Student: The target is phosphoglycolate phosphatase from Pseudomonadota: MSLAPRCLLFDLDGTLVDTAPDLAAALNQLLERHGRAALSTDAIRPVASHGTPGLLGLGFGLTPNDPAFAELRREYLDLYEATRYHASRLFDGLEECLAHLEQNGQSWGIVTNKPARFTEPLLERLNLRQRAVCIVSGDTAAQPKPDPAPMRLACQIAGVAPTDCLYVGDAERDVIAAHAVGMPCAIAAWGYLGPDDRPETWHAEYQFATPHTLMRHLAS

The starting minibinder is: MTEAERRAIIREFLYGELNALWEQLFAAQDEAARTGSRRAARRAERLEREIEAIRRELRDYIEW

Backbone model:
Amino acid sequence: MSLAPRCLLFDLDGTLVDTAPDLAAALNQLLERHGRAALSTDAIRPVASHGTPGLLGLGFGLTPNDPAFAELRREYLDLYEATRYHASRLFDGLEECLAHLEQNGQSWGIVTNKPARFTEPLLERLNLRQRAVCIVSGDTAAQPKPDPAPMRLACQIAGVAPTDCLYVGDAERDVIAAHAVGMPCAIAAWGYLGPDDRPETWHAEYQFATPHTLMRHLAS
Amino acid sequence: MTEAERRAIIREFLYGELNALWEQLFAAQDEAARTGSRRAARRAERLEREIEAIRRELRDYIEW
């Protein structure tokens, strides 16, 4: 039996919060403005947590090196902000997980590559901002994931050793960043995994199919 | 130098400044907690404001 973690650190998009509906709505507004057909949210989900390279790559076939990318990126981000995050919700079962941690004297926080510009209003809207012991956004630490800096900073803010934490995320970069500081990692298999992802090859300590299976782990 | 390269240089510089300020902040907070030093506490408050200022600048250069 492993020791229960003192703190859980969550990725945001595709792990704690289902943000794909708003990310997709913004992409589809951009596509419409540029005369392109809408994409289904299901087609968008696998790249939803990859930021504008994933979203504009899918919608426009662009990479950051393309001359048109920077202007479309700026337009996309303004559209995303304008959604006011009204369709973003905790994944089913995660409120119970957060409440369990809080009731048992454990803590939780957020480590995301999402910029504070979008992270902070989203968390305020969901009444989560004051509950997290730390919020590390893409512009908080010295480098984004997969660099270890966000994990190291989160642990310093939360006052816990990395080995006493569990990181929960849905991408290989999450495992890389967590392991670089000696932090165990769990894969949120309910998240935005694409058909080419092979999470069994990422060597995470855990993989949870649903938030319920995470909850069962926390209660065990 | 391309605009992308120029932005990357500025972004790297701002990240470096941010890292240094965080390290200084934690050191000041630790000193204040251990010693009760009001000078260390005031330095921590100043460093928090500097961190926020750098984060505002970084907002224009972060790639997401």

Tutor: All structures and binding outcomes here come from computed models of the complex, not from measurements.

Student: Binder residues Phe13 and Ile54 have no lasting target contact. With p.Phe13Arg and p.Ile54Val, would binding get stronger?

Tutor: Yes, predicted binding gets much stronger, and both edits are carried forward. Neither new residue steadily touches the target, so contacts don't explain the gain, and neither edit can take sole credit.

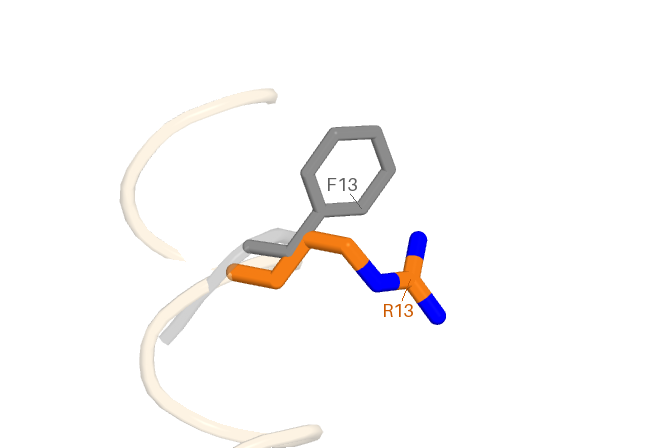
The p.Phe13Arg site, with the old side chain gray and the new orange; target residues, otherwise blue, are too distant to appear. Each close-up shows one of several predicted models, with close polar atoms joined by dashes; only those that persist from model to model count as bonds in the text.

Student: The binder's terminal Trp64 nestles against target Gly51, Leu77, Asn113, Lys114, Pro115 and Phe118, its backbone hydrogen-bonding to Thr52 and Arg73. Tighter or looser after p.Trp64His?

Tutor: Far looser than the best design so far, the models predict. No reliable binding pose emerges. Histidine is probably too small and polar for this partly hydrophobic pocket.

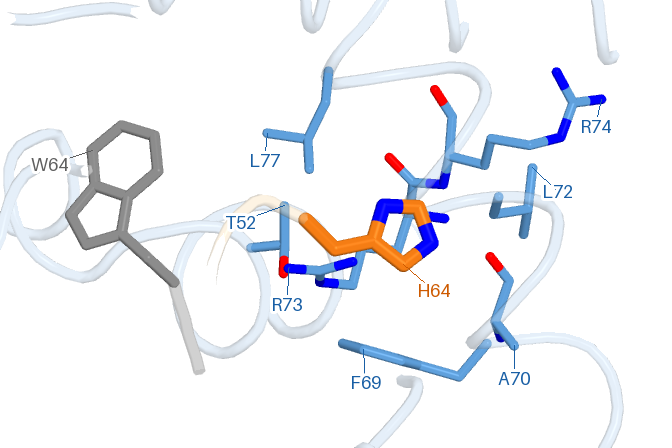
The p.Trp64His edit overlaid on the earlier pose, near target Thr52, Arg73 and Leu77.

Student: Is p.Trp64Thr, in that same pocket, an upgrade?

Tutor: No, it's a large predicted downgrade, again without a dependable pose. Short threonine presumably cannot replace tryptophan's broad aromatic surface.

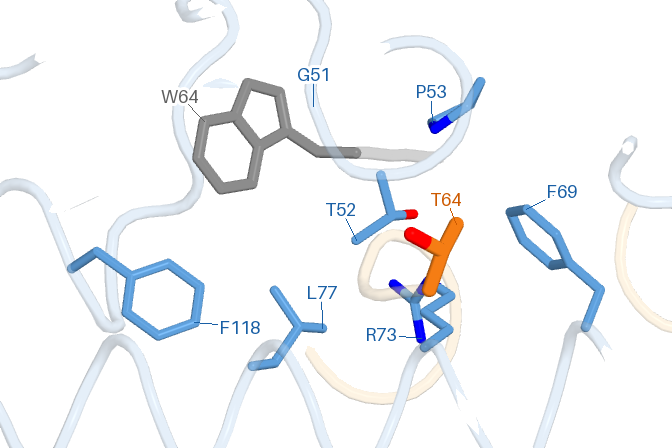
The p.Trp64Thr edit overlaid on the earlier pose, near target Gly51, Leu77 and Phe118.

Student: Tyr15, in the binder's first helix, hydrogen-bonds to the target's Gly138 backbone and lies along Ala141 through Pro144. Would p.Tyr15His strengthen binding?

Tutor: No, modelled binding weakens sharply. His15 meets only target Ala142, bonding to its backbone. Binder Ile62 loses its Arg73 bond and Gly138 contact with the target, although binder Glu63 gains a salt bridge to Arg73. Histidine seems too short to span this loop.

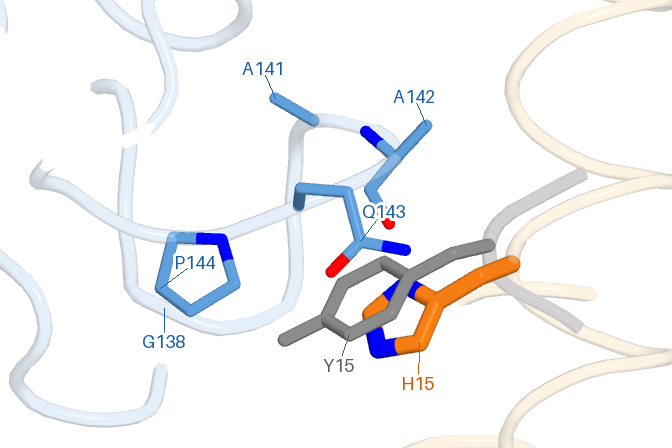
The p.Tyr15His edit beside target Gly138, Ala142 and Pro144.

Student: Binder Glu12 hydrogen-bonds to target Gln143. Ile62, in the binder's tail, touches target Pro115, Gly138 and Asp139, its backbone bonding to Arg73. Tighter or looser after p.Glu12His with p.Ile62Asn?

Tutor: Much looser, by prediction. The binder sits differently, with His12 bonding to target Glu172 and Asn62 to the backbone of target Lys145. Losing isoleucine's hydrophobic packing may unseat the tail, but either edit could be responsible.

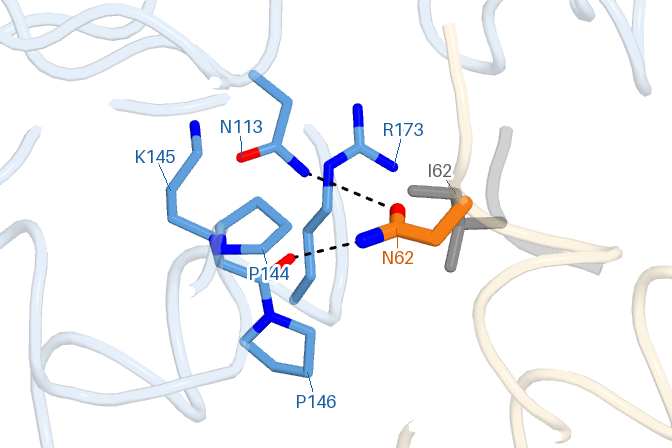
The p.Ile62Asn site near target Asn113 and Lys145, with the old binder overlaid on the new pose.

Student: Leu18, in the binder's first helix, rests on target Thr140. Is p.Leu18His an upgrade over the best design so far?

Tutor: No, a steep downgrade is predicted, and the binder's placement becomes uncertain. A polar ring probably fits poorly where leucine supplies nonpolar packing.

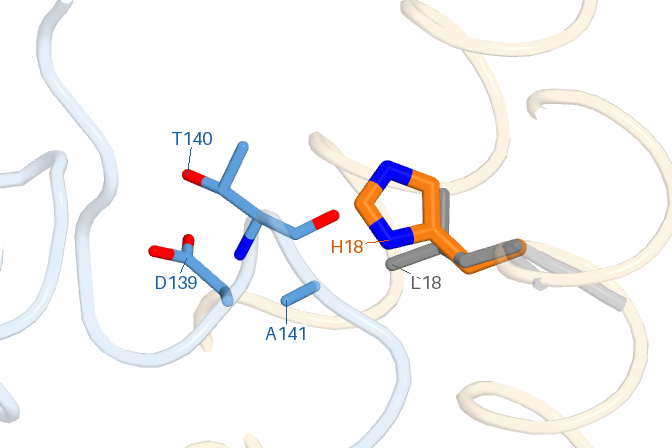
The p.Leu18His edit overlaid on the earlier pose, near target Asp139, Thr140 and Ala141.

Student: Further along that helix, Gln29 makes no consistent target contact. If the binder carried p.Gln29Leu, would it bind more strongly?

Tutor: Yes, it is predicted to, and this becomes the best design so far. Leu29 makes no consistent contact either. Leucine may favor the helix, but the interface offers no explanation.

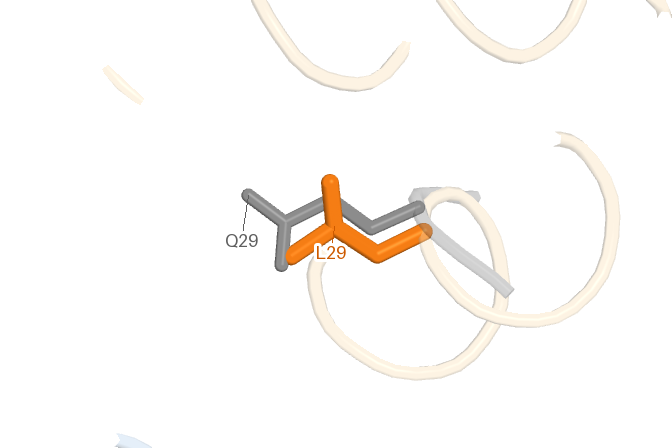
The p.Gln29Leu edit, with no target residue near enough to draw.

Student: Glu63, in the binder's tail, just grazes target Arg73. Tighter or looser after p.Glu63Tyr?

Tutor: Far looser in the models. Tyr63 lies against target Pro64 instead. A negative charge near the arginine may be useful, or the bulky ring may disturb the tail.

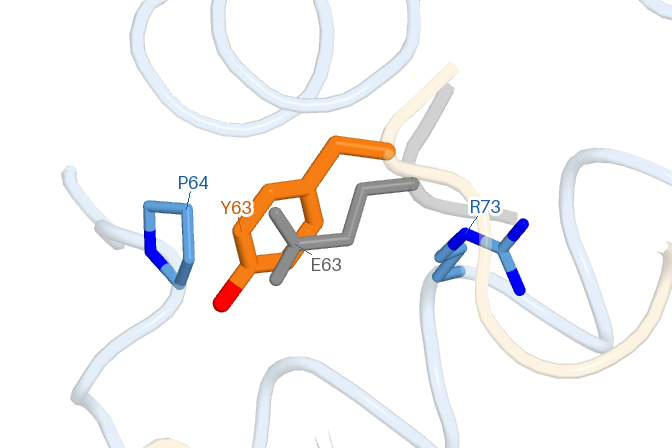
The p.Glu63Tyr edit with target Pro64 and Arg73.

Student: Asn19, in the binder's first helix, leans on target Ala142. Is p.Asn19Gly an upgrade?

Tutor: Yes, it's a predicted upgrade, and the edit is kept. Gly19 hardly reaches Ala142, while binder Leu18 picks up target Ala141 and binder Trp22 loses target Ile157. Removing the side chain may let the helix settle against the target's loop.

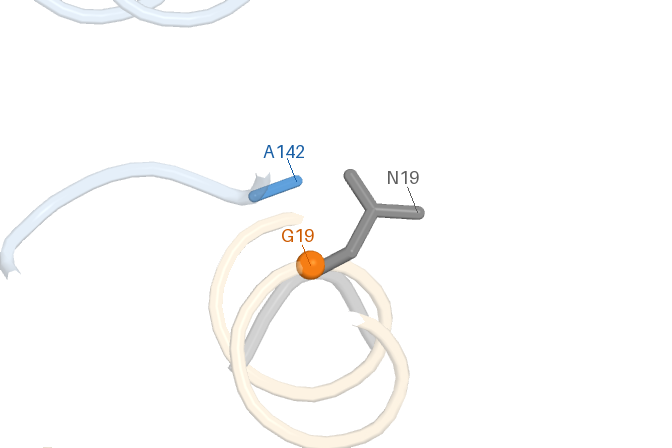
The p.Asn19Gly edit beside target Ala142.

Student: Binder Trp22 hydrogen-bonds to the target's Thr140 backbone and touches Leu153, while binder Trp64 occupies its pocket. Would p.Trp22Val with p.Trp64Phe strengthen binding?

Tutor: No, it is expected to weaken. Val22 only brushes those partners, and binder Leu18 shifts from target Thr140 and Ala141 to Asp139. Phe64 keeps the backbone bonds and much of the packing, but loses target Gly51 and Asn113. A hydrophobic ring may partly substitute for tryptophan there, though the edits' effects can't be separated.

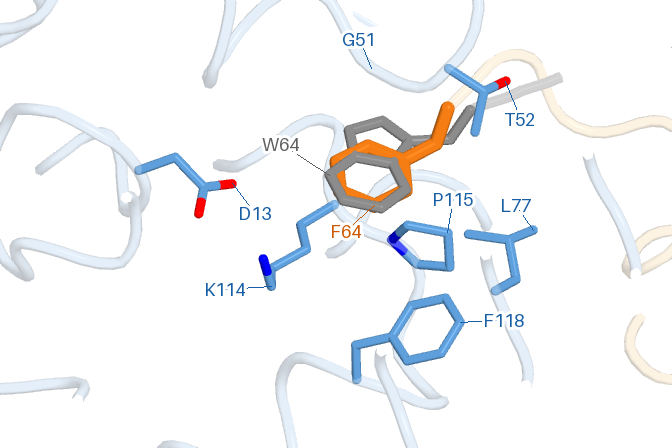
The p.Trp64Phe edit among target Leu77, Lys114, Pro115 and Phe118.

Student: Binder Leu18 touches target Thr140 and Ala141, and binder Phe26, on the same helix, touches target Leu153 and Gln156. Tighter or looser after p.Leu18Met with p.Phe26Leu?

Tutor: Looser, as modelled. Met18 keeps only Thr140, and Leu26 only Gln156. Binder Arg55 loses its bond to target Asp139, though some packing is gained elsewhere. Both replacements are hydrophobic, suggesting that shape matters too at one or both sites.

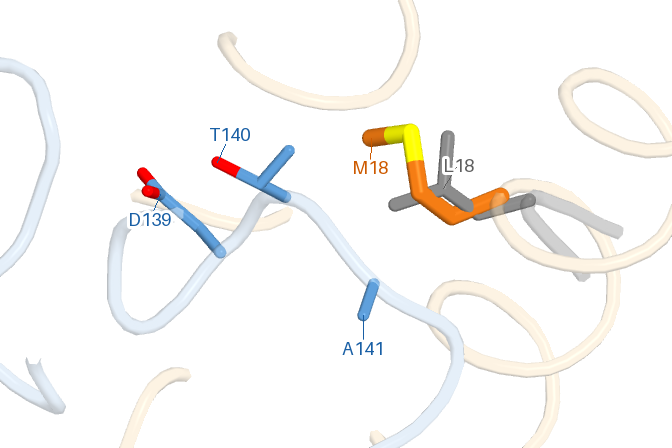
The p.Leu18Met edit beside target Asp139, Thr140 and Ala141.

Student: Is p.Phe26Arg alone, facing the same target Leu153 and Gln156, an upgrade?

Tutor: No, it's a major computed downgrade. Arg26 touches and hydrogen-bonds to Gln156 but loses Leu153. The polar bond apparently cannot make up for hydrophobic packing on this target helix.

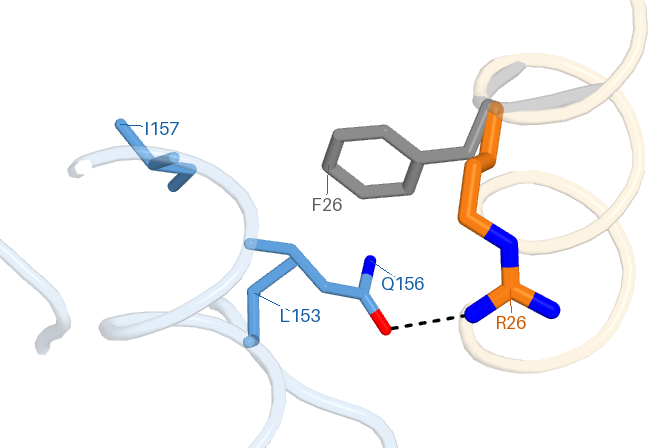
The p.Phe26Arg edit facing target Leu153, Gln156 and Ile157.

Student: Arg59, in the binder's second helix, lies against target Arg117, another positive charge. Would p.Arg59Lys, together with p.Phe26Gly removing that same ring, strengthen binding?

Tutor: No, predicted binding falls a long way. Gly26 scarcely meets target Gln156, and Lys59 leaves Arg117 to skim target Asp139. Losing the ring is a plausible cause, consistent with the other Phe26 edits, but lysine may contribute.

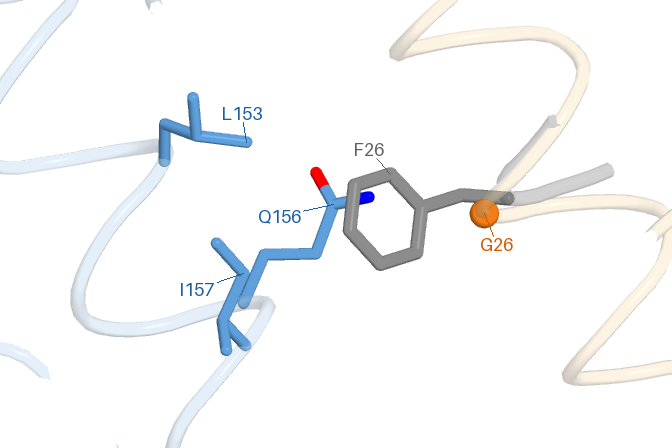
The p.Phe26Gly edit facing target Leu153, Gln156 and Ile157.

Student: In the binder's second helix, Glu48 has no stable target contact, while Arg55 presses against target Thr140 and hydrogen-bonds to it and the Asp139 backbone. Tighter or looser after p.Glu48Gln with p.Arg55Met?

Tutor: Much looser is the prediction, with no trustworthy pose. Methionine cannot donate arginine's hydrogen bonds, which likely matters, although this design doesn't isolate that edit.

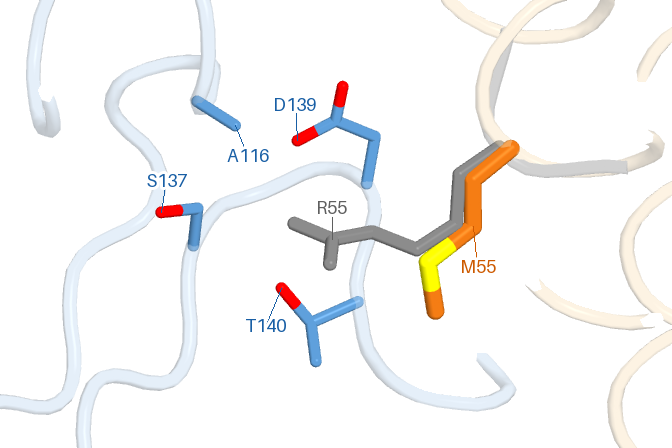
The p.Arg55Met edit overlaid on the earlier pose, near target Asp139 and Thr140.

Student: Binder Ile62 sits against target Pro115, Gly138 and Asp139, with its backbone bonded to Arg73. Is p.Ile62Pro an upgrade?

Tutor: No, it's a severe predicted downgrade, and the binder can't be placed reliably. Proline restricts the backbone and lacks an amide hydrogen, so it may distort the tail while also giving up isoleucine's packing.

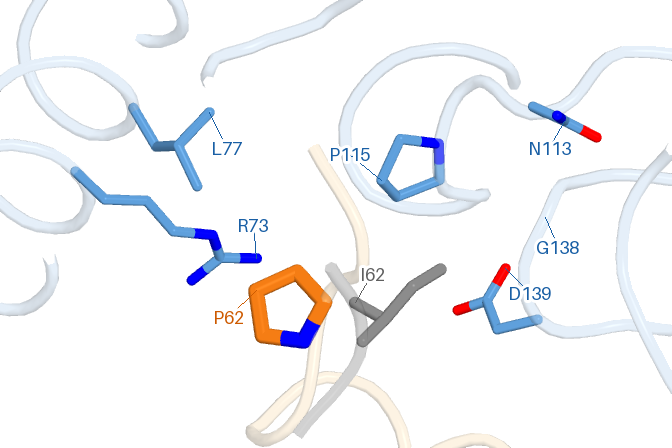
The p.Ile62Pro edit overlaid on the earlier pose, near target Arg73, Pro115 and Gly138.

Student: Binder Glu63 lightly touches target Arg73, next to the pocket holding binder Trp64. Would p.Glu63Met with p.Trp64Gly strengthen binding?

Tutor: No, it is expected to weaken greatly, and no convincing pose appears. Glycine would leave the pocket empty, which probably hurts given the other Trp64 edits, though methionine's share is unknown.

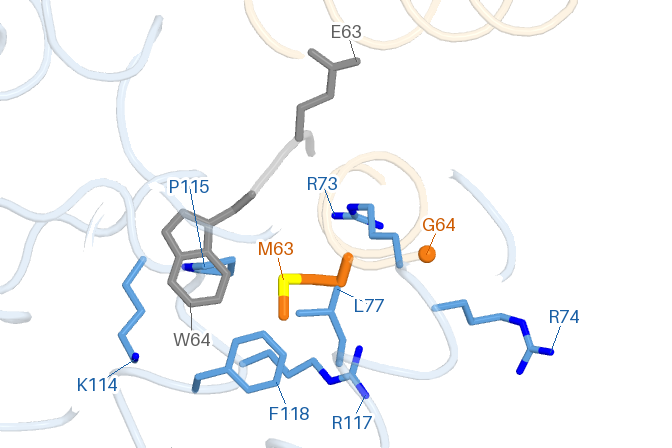
The p.Trp64Gly and p.Glu63Met edits overlaid on the earlier pose, near target Arg73, Leu77 and Phe118.

Student: Glu57, in the binder's second helix, has no persistent target contact. Tighter or looser after p.Glu57Gln?

Tutor: Neither, really: predicted binding is about the same, so the edit isn't kept. Gln57 also lacks a steady partner, though binder Trp22 regains target Ile157. The charge here seems to matter little.

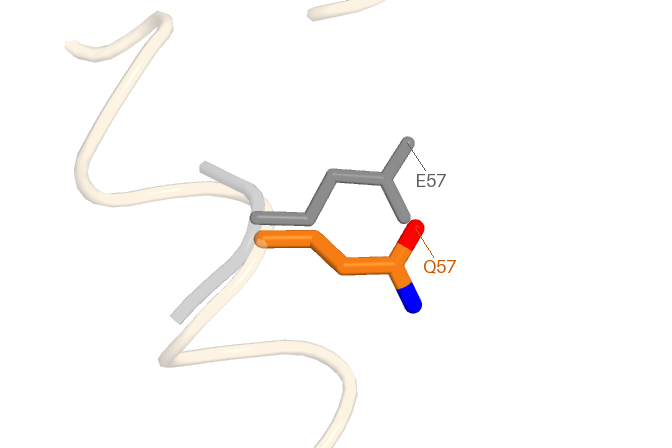
The p.Glu57Gln edit, with no target residue near enough to draw.

Student: Which design is best overall?

Tutor: The one carrying p.Phe13Arg, p.Asn19Gly, p.Gln29Leu and p.Ile54Val, with a confidently modelled interface and far better predicted binding than the start: MTEAERRAIIRERLYGELGALWEQLFAALDEAARTGSRRAARRAERLEREIEAVRRELRDYIEW

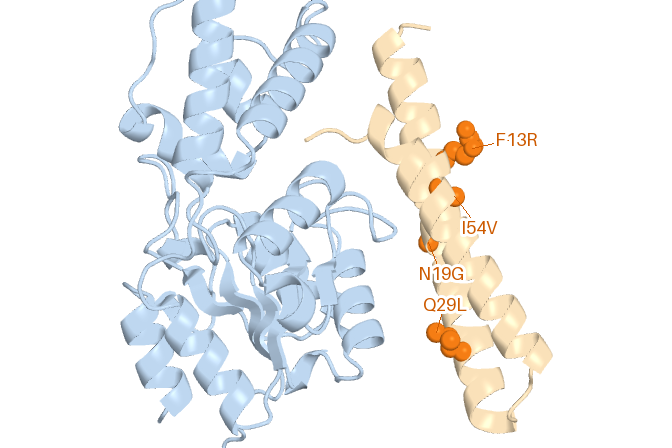
The whole final complex, with the target pale blue, the binder pale orange and side chains that differ from the start as orange spheres.

Student: What does this target want from a binder?

Tutor: The predictions favor large aromatic side chains on the binder: Trp64 in the pocket around target Leu77, Pro115 and Phe118, Tyr15 along the target loop from Gly138 to Pro144, and Phe26 against target Leu153. They also favor aliphatic packing from binder Leu18 on target Thr140 and binder Ile62 on target Pro115. Binder Trp22 and Arg55 supply hydrogen bonds around target Thr140 and look worth keeping, though each is only changed alongside another edit.

Elsewhere on the binder, the models prefer glycine to asparagine at 19 and glutamate to tyrosine at 63. They also reward Leu29 and the Arg13 and Val54 pair, despite their lack of steady target contact. They argue against shrinking the aromatic anchors, putting polar or charged side chains at hydrophobic contacts, or placing proline at 62.